# Mutating a minibinder against a 4VR domain protein

The starting design is a 93-residue minibinder against a 4-vinyl reductase (4VR) domain-containing protein from Sporomusa sphaeroides.

Target: MRQVLREAYGEEQTAALFRRAGQVAGSTFALGRMKLDMGLDAFAAQLQQVFSEEKIGILRLEEFDSATGRFVLTVGEDLGCSGLPVTNEMVCSYDEGFLAGILKEYTGVSYSVKEIDCWANGGRVCRFQGVPGGEGG

Starting design: MSKEERLKEMEETLDELFEFAIKVIKEYGGSDFLVFSVLSIIALIMPEEFGITPEDFEEFKKIFEKVMEKHGISEEVLKKFKDFLKVLKEELQ

Backbone model:
Amino acid sequence: MRQVLREAYGEEQTAALFRRAGQVAGSTFALGRMKLDMGLDAFAAQLQQVFSEEKIGILRLEEFDSATGRFVLTVGEDLGCSGLPVTNEMVCSYDEGFLAGILKEYTGVSYSVKEIDCWANGGRVCRFQGVPGGEGG
Amino acid sequence: MSKEERLKEMEETLDELFEFAIKVIKEYGGSDFLVFSVLSIIALIMPEEFGITPEDFEEFKKIFEKVMEKHGISEEVLKKFKDFLKVLKEELQ
């Protein structure tokens, strides 16, 4: 399916498609699986726990700048990517969207989430930076 | 092609896609999260490919849910994905 989409839409548009699908899924996940009315530390702990329970990956919050809302987090052992012949860019685009969708529901504002590092084969750890969007997110 | 013919062709296409995707995911030991992600992408593409308008989205949703049940999507995934389709409808309007 991914190769057909890449041939039909090109790489950038396919990544955007994956990101949009992820965003809808992340919003759905937050609304149906999480409790949102809590402080950041409690929310981050809950997010880590539900990622583990749902076998999505091992989430860790590395940085949070309360002045800007900017964060950095990692997801290790992302089972969605493991063992599949996929390009990191497309799979990470879905994860970028998924995190952005969750954060939109928690904060009430759009987030721009980008993968800024991805380490190693097999037991991959991906680092994501999120910044609250200006107008249009 | 009439609306009824487009919806029928879409259902047949969904049936083939689900059969292939679910079989491949199970062969690779895919998680429910991976299954959900594949379904999400399919649900995003199909309305545009078959000219499904926001007016017709409830018919699309019923067909998608019917095909999910036919292919043995777990009750847990199915329940969560019905919520996905509600959110998707809002974003298409």

The binder lays its helices 2 and 4 against a largely helical surface. On helix 2, Phe33 meets target Ile56, Tyr94 and Phe98, Phe36 rests on target Ala25, and Ile41, Ile42, Leu44 and Ile45 cover the target's N-terminal helices. On helix 4, Phe84, Val87 and Leu88 gather around target Val24, while Glu76 and Lys80 lie near target Glu54.

All structures and outcomes here come from computation, with nothing measured experimentally. Each trial mutates the best design so far, called the parent.

## Trial 1: F84K and E91N

Should F84K and E91N be adopted, the target is predicted to be held far more weakly. No reliable complex emerges. Binder Phe84 covers target Val24 and Ala25, whereas Glu91 only grazes the target, so putting a charge on that nonpolar patch is the likelier cause.

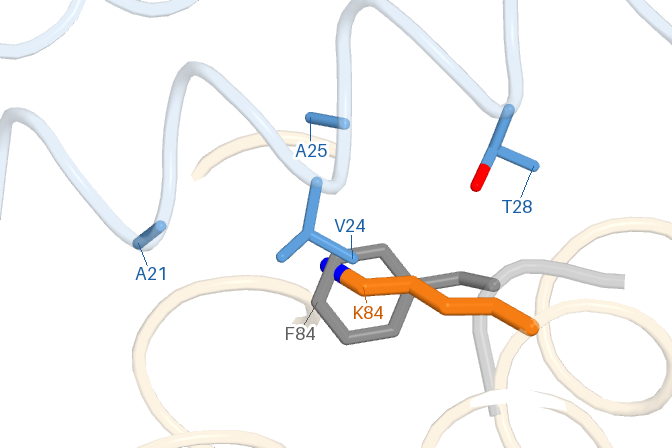
F84K near target Val24 and Ala25, with the old side chain gray, the new one orange and target residues blue. Only one of the repeated predictions is pictured each time, with dashes for its possible hydrogen bonds; the text follows the consensus of the predictions, so the two can differ.

## Trial 2: L44V, E48H and D83L

When L44V, E48H and D83L are modeled, the complex is stabilized. Binder Leu83 lies against target Thr28, which aspartate hardly reached, plausibly covering its methyl group. Val44 keeps target Arg20 and Ala21 but loses Leu17, and His48 makes only glancing contact. Elsewhere, binder Ser37 gains a hydrogen bond to target Tyr94, and binder Glu91 a salt bridge to target Lys104. All three mutations enter the parent.

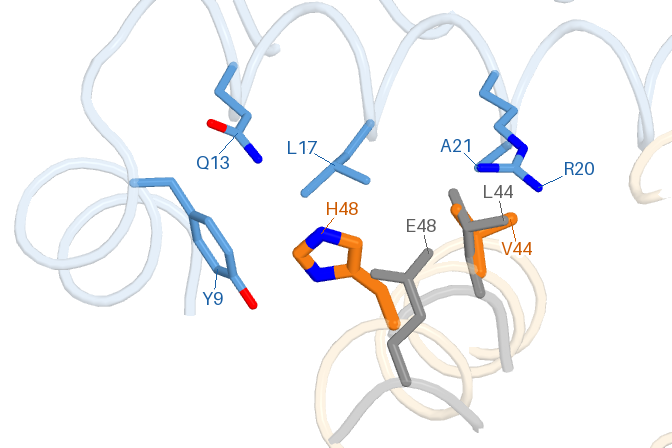
L44V and E48H near target Tyr9, Gln13, Leu17, Arg20 and Ala21.

## Trial 3: I45V, L88I and E91Q

I45V, L88I and E91Q, applied to the parent, yield a much looser predicted binder. Its placement becomes uncertain. The mutations shorten the side chain on target Leu5, reshape one on Val24 and remove the charge facing Lys104. Individually conservative changes may add up.

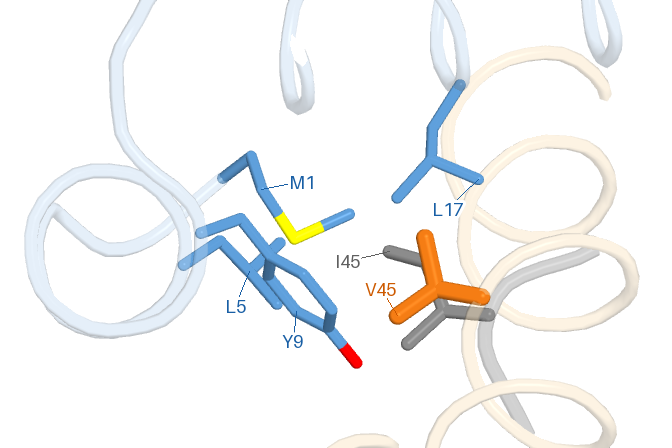
I45V near target Met1, Leu5, Tyr9 and Leu17.

## Trial 4: S37V and F84I

Modeling suggests that, upon S37V and F84I, the binder loses much of its affinity. It has no dependable pose. Valine cannot hydrogen-bond to target Tyr94, and isoleucine, though hydrophobic, may not replace the broad ring spanning target Val24, Ala25 and Thr28.

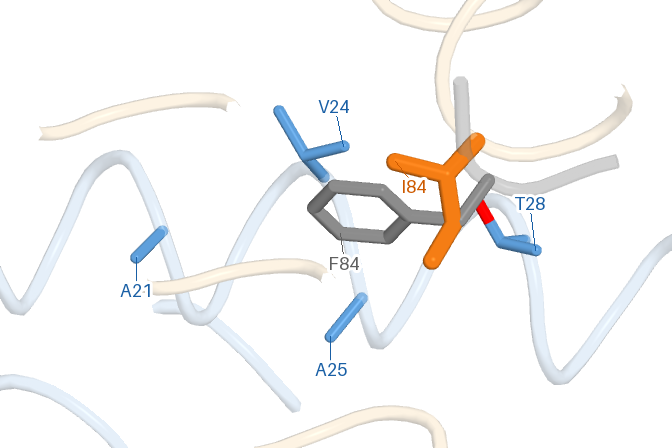
F84I near target Val24, Ala25 and Thr28.

## Trial 5: F33I and E91M

Within the binder, F33I and E91M leave predicted affinity about the same. Ile33 keeps target Ile56 but loses Phe98, and Met91 trades the salt bridge for contact with target Val24. Binder Ser37 also loses its hydrogen bond. The new nonpolar contact may offset these losses, or they may matter little. The parent stays.

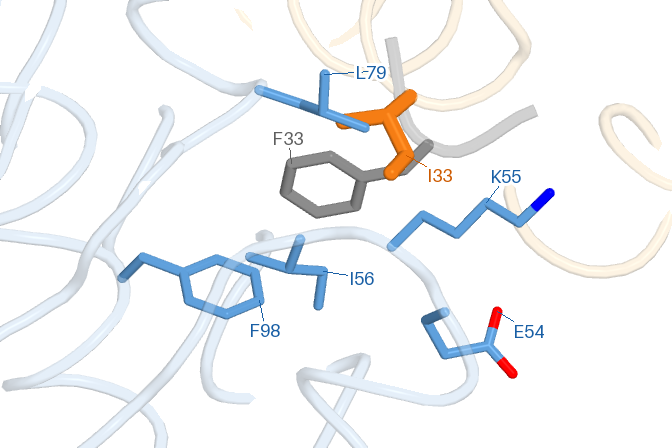
F33I near target Ile56 and Phe98.

## Trial 6: F33L and F36M

With F33L and F36M, the target is expected to be held more weakly. Leu33 keeps only target Ile56, Met36 leaves target Ala25, and the Ser37 hydrogen bond disappears. Trial 5 tolerated similar losses at binder positions 33 and 37, which casts suspicion on removing the Phe36 ring.

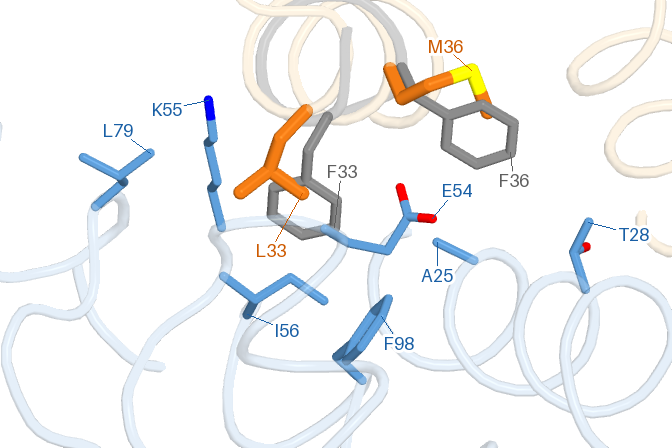
F33L and F36M near target Ala25, Ile56 and Phe98.

## Trial 7: F84D and V87L

When F84D and V87L are modeled, the complex is strongly destabilized. The binder shifts, and neither new residue keeps steady contact with the target. Helix 2 gains contacts, but the Glu91 salt bridge breaks. Aspartate is costly to bury on a nonpolar surface, which could explain the movement.

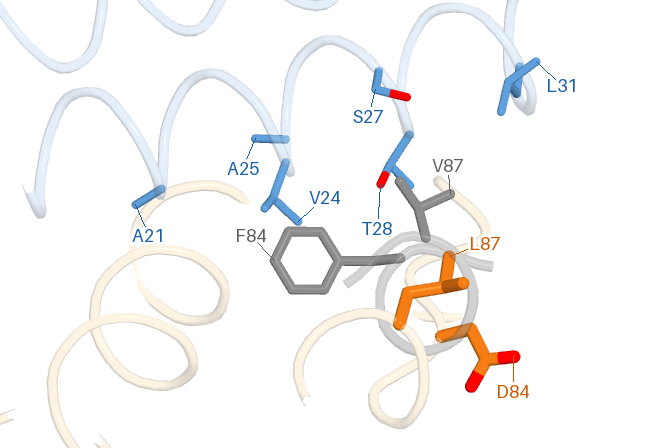
F84D and V87L near target Val24, Ala25 and Thr28.

## Trial 8: S37V, I41L and F84L

S37V, I41L and F84L yield a looser predicted binder. Val37 still touches target Tyr94, without the hydrogen bond, and Leu41 keeps the contacts of isoleucine. Leu84 reaches target Val24 and Thr28 but misses Ala25, suggesting that it fills the site less completely than phenylalanine.

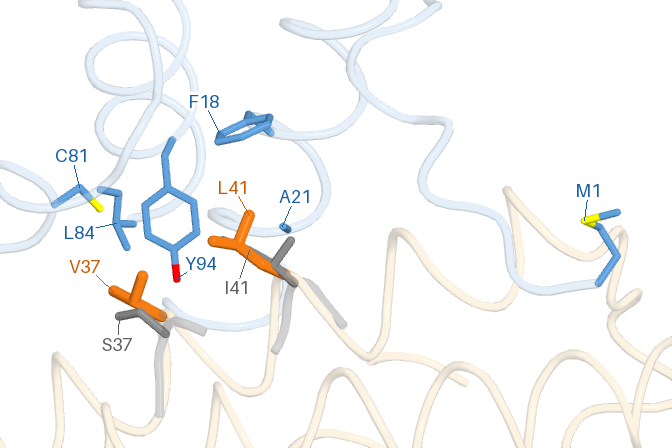
I41L and S37V near target Phe18, Ala21 and Tyr94.

## Trial 9: L83H and E91Q

Modeling suggests that L83H and E91Q cost the binder affinity. His83 only brushes target Thr28, Gln91 forms no salt bridge, and Ser37 loses its hydrogen bond. Both polar contacts also vanished in trial 5 without a net cost, so poorer packing at binder position 83 is a reasonable suspect.

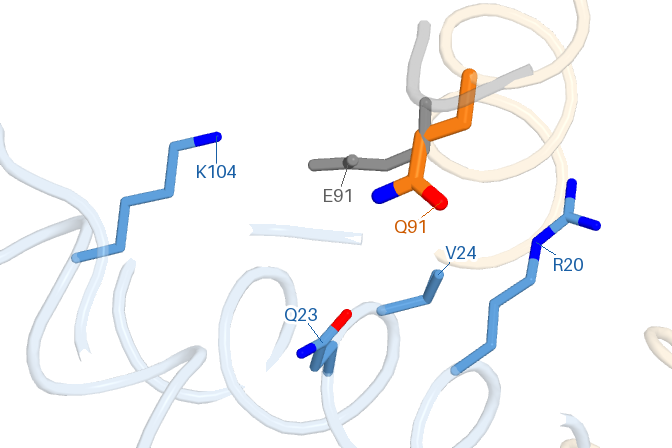
E91Q near target Arg20, Val24 and Lys104.

## Trial 10: S40W, E49M and F84Y

Together, S40W, E49M and F84Y sharply decrease predicted affinity. The binder cannot be placed with confidence. Its Ser40 and Glu49 give up the groups that hydrogen-bond to target Tyr94 and Tyr9. Tryptophan may also crowd the interface, while Tyr84 brings a hydroxyl to a nonpolar patch.

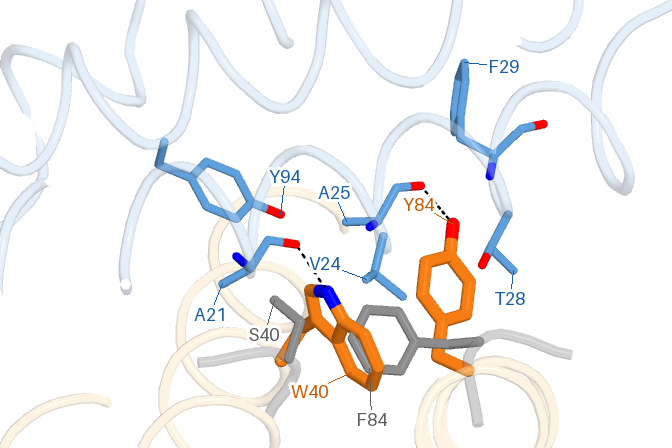
F84Y and S40W near target Val24, Ala25 and Tyr94.

## Trial 11: L34Y, E49S and K80V

Should L34Y, E49S and K80V be adopted, the target is predicted to be held about as tightly. Ser49 preserves the hydrogen bond to target Tyr9, while binder positions 34 and 80 make little contact before or after. Binder His48 gains a hydrogen bond to target Gln13 as Ser37 loses its own. The parent is kept.

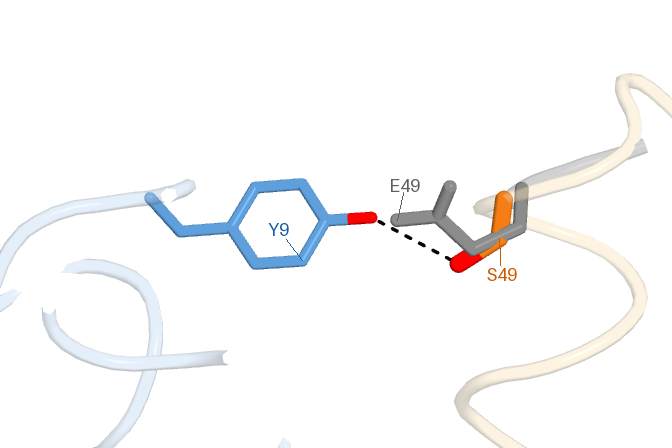
E49S near target Tyr9.

## Trial 12: L34E and F84A

When L34E and F84A are modeled, the complex is greatly destabilized. No convincing pose remains. Binder Leu34 has no steady target contact to lose, whereas cutting Phe84 to a methyl group probably leaves a gap over target Val24, Ala25 and Thr28.

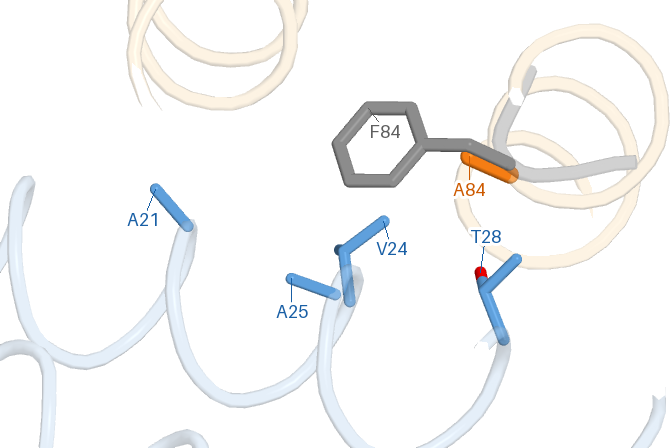
F84A near target Val24, Ala25 and Thr28.

## Trial 13: E49F, L83Q and V87N

E49F, L83Q and V87N yield a looser binder in the model. Phe49 touches target Tyr9 but cannot hydrogen-bond to it. Gln83 stays on target Thr28, and Asn87 exchanges packing on Val24 for a hydrogen bond to Thr28. The Glu91 salt bridge also goes. The new bond may not repay the cost of burying polar amides.

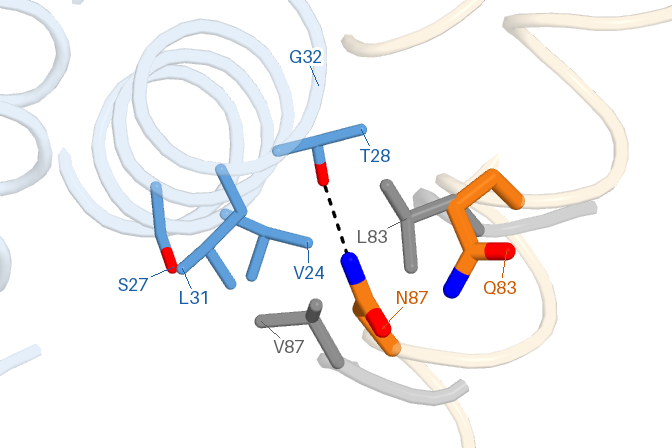
V87N and L83Q near target Val24 and Thr28.

## Trial 14: L34E and K80R

Modeling suggests that, upon L34E and K80R, the binder gains a great deal of affinity. Where lysine now makes only faint contact, Arg80 lies against target Phe29 and forms a salt bridge with Glu54. Its long reach and flat guanidinium group suit both roles, apparently outweighing repulsion from target Arg33.

Glu34 just reaches target Leu79. Binder Phe36 and Leu83 gain target Thr28 and Leu31, respectively, while the Glu91 salt bridge is lost. Both mutations enter the parent, and Glu34's presence further implicates F84A in trial 12.

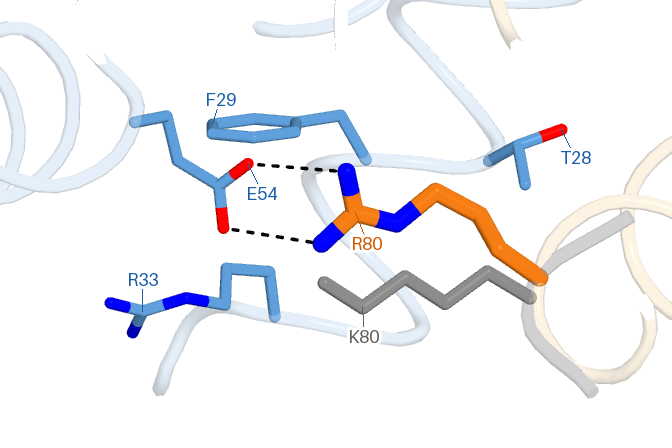
K80R near target Phe29, Arg33 and Glu54.

## Trial 15: S37Y, S40Q and R80V

The S37Y, S40Q and R80V changes greatly decrease predicted affinity. Val80 loses both target Phe29 and Glu54. Tyr37 reaches target Phe18 and Gln40 hydrogen-bonds to Tyr94, but binder Phe33 and Phe36 shed contacts, perhaps displaced by the added bulk. Valine at 80 was tolerated in trial 11, but there it replaced a barely engaged lysine.

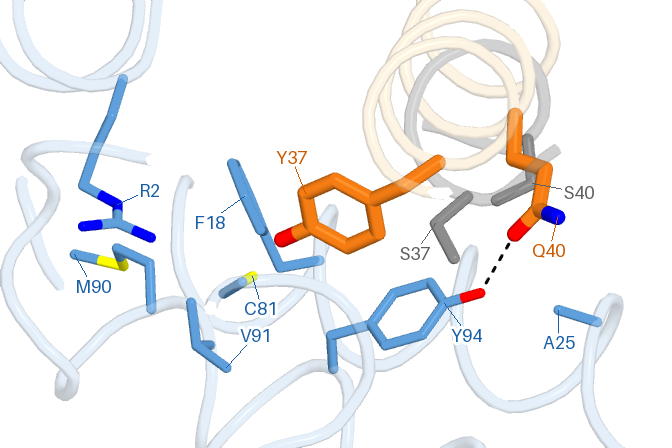
S37Y and S40Q near target Phe18, Ala25 and Tyr94.

## Trial 16: E76K and V87L

With E76K and V87L, the target is expected to be held more tightly. Lys76 adds a second salt bridge to target Glu54, where glutamate had no steady contact. Leu87 leaves target Val24 for Ser27, Thr28 and Leu31. Binder Phe33 and Phe36 both gain target Phe29, although Ser37 loses its hydrogen bond. Both mutations enter the parent, and V87L's presence points to F84D as the likelier problem in trial 7.

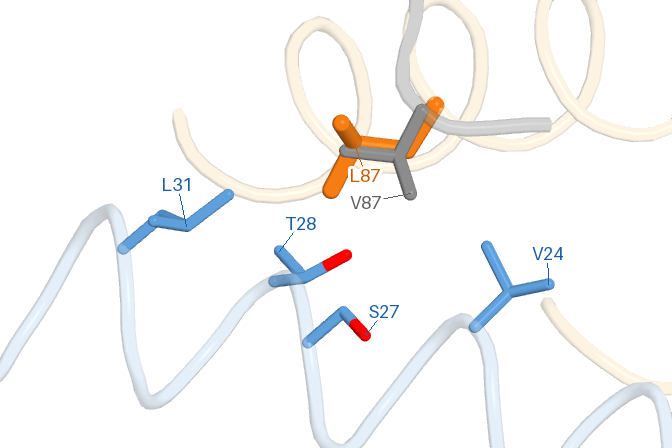
V87L near target Val24, Ser27, Thr28 and Leu31.

## Trial 17: S37I and F84L

When S37I and F84L are modeled, the complex is destabilized. Both new side chains keep their predecessors' target partners, so direct contacts do not explain the result. Elsewhere, binder Ser31 leaves target Lys55 and binder Phe36 leaves target Phe29, hinting at a subtly altered fit.

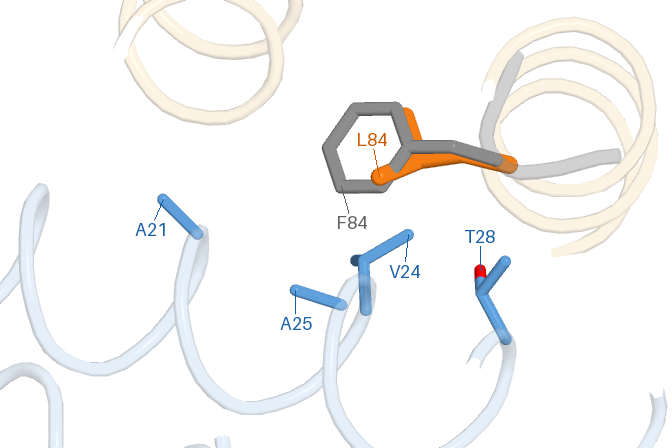
F84L near target Val24, Ala25 and Thr28.

## Trial 18: S37H and I73V

S37H and I73V yield a binder predicted to be roughly equivalent to the parent. His37 rests on target Tyr94 as serine does, and binder loop position 73 has no steady target contact either way. Neither mutation is kept.

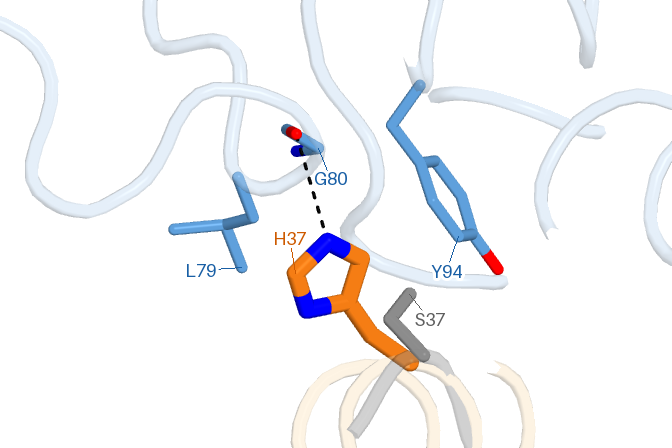
S37H near target Leu79, Gly80 and Tyr94.

## The final design

The best design comes from trial 16 and carries L34E, L44V, E48H, E76K, K80R, D83L and V87L. Its interface is modeled with confidence, and its predicted binding is far better than the start's.

Final design: MSKEERLKEMEETLDELFEFAIKVIKEYGGSDFEVFSVLSIIAVIMPHEFGITPEDFEEFKKIFEKVMEKHGISEKVLKRFKLFLKLLKEELQ

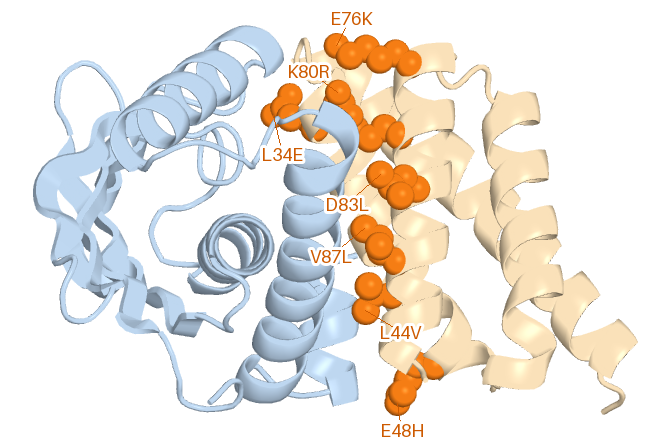
The final complex, with the target pale blue, the binder pale orange and side chains that differ from the start as orange spheres.

## What this target wants from a binder

The predictions favor hydrophobic coverage of the target helix from Val24 to Leu31, using binder Phe36, Phe84 and leucines at 83, 87 and 88. Every trial replacing Phe84 fares worse, though none changes it alone. Beside this patch, they favor positive charge facing target Glu54, from binder Lys76 and Arg80, the latter also covering target Phe29.

Along binder helix 2, the favored design keeps Phe33 on target Ile56 and Phe98, aliphatic residues at 41, 42, 44 and 45 against the N-terminal helices, and hydrogen bonds from Ser40 and Glu49 to target Tyr94 and Tyr9. Serine or histidine appears acceptable at binder position 37, and the Ser37 hydrogen bond and Glu91 salt bridge seem dispensable.

The predictions disfavor charged or smaller residues at binder position 84, polar ones at 83 and 87, and bulky pairs such as Tyr37 with Gln40. Because the mutations always come in groups, each preference remains an inference.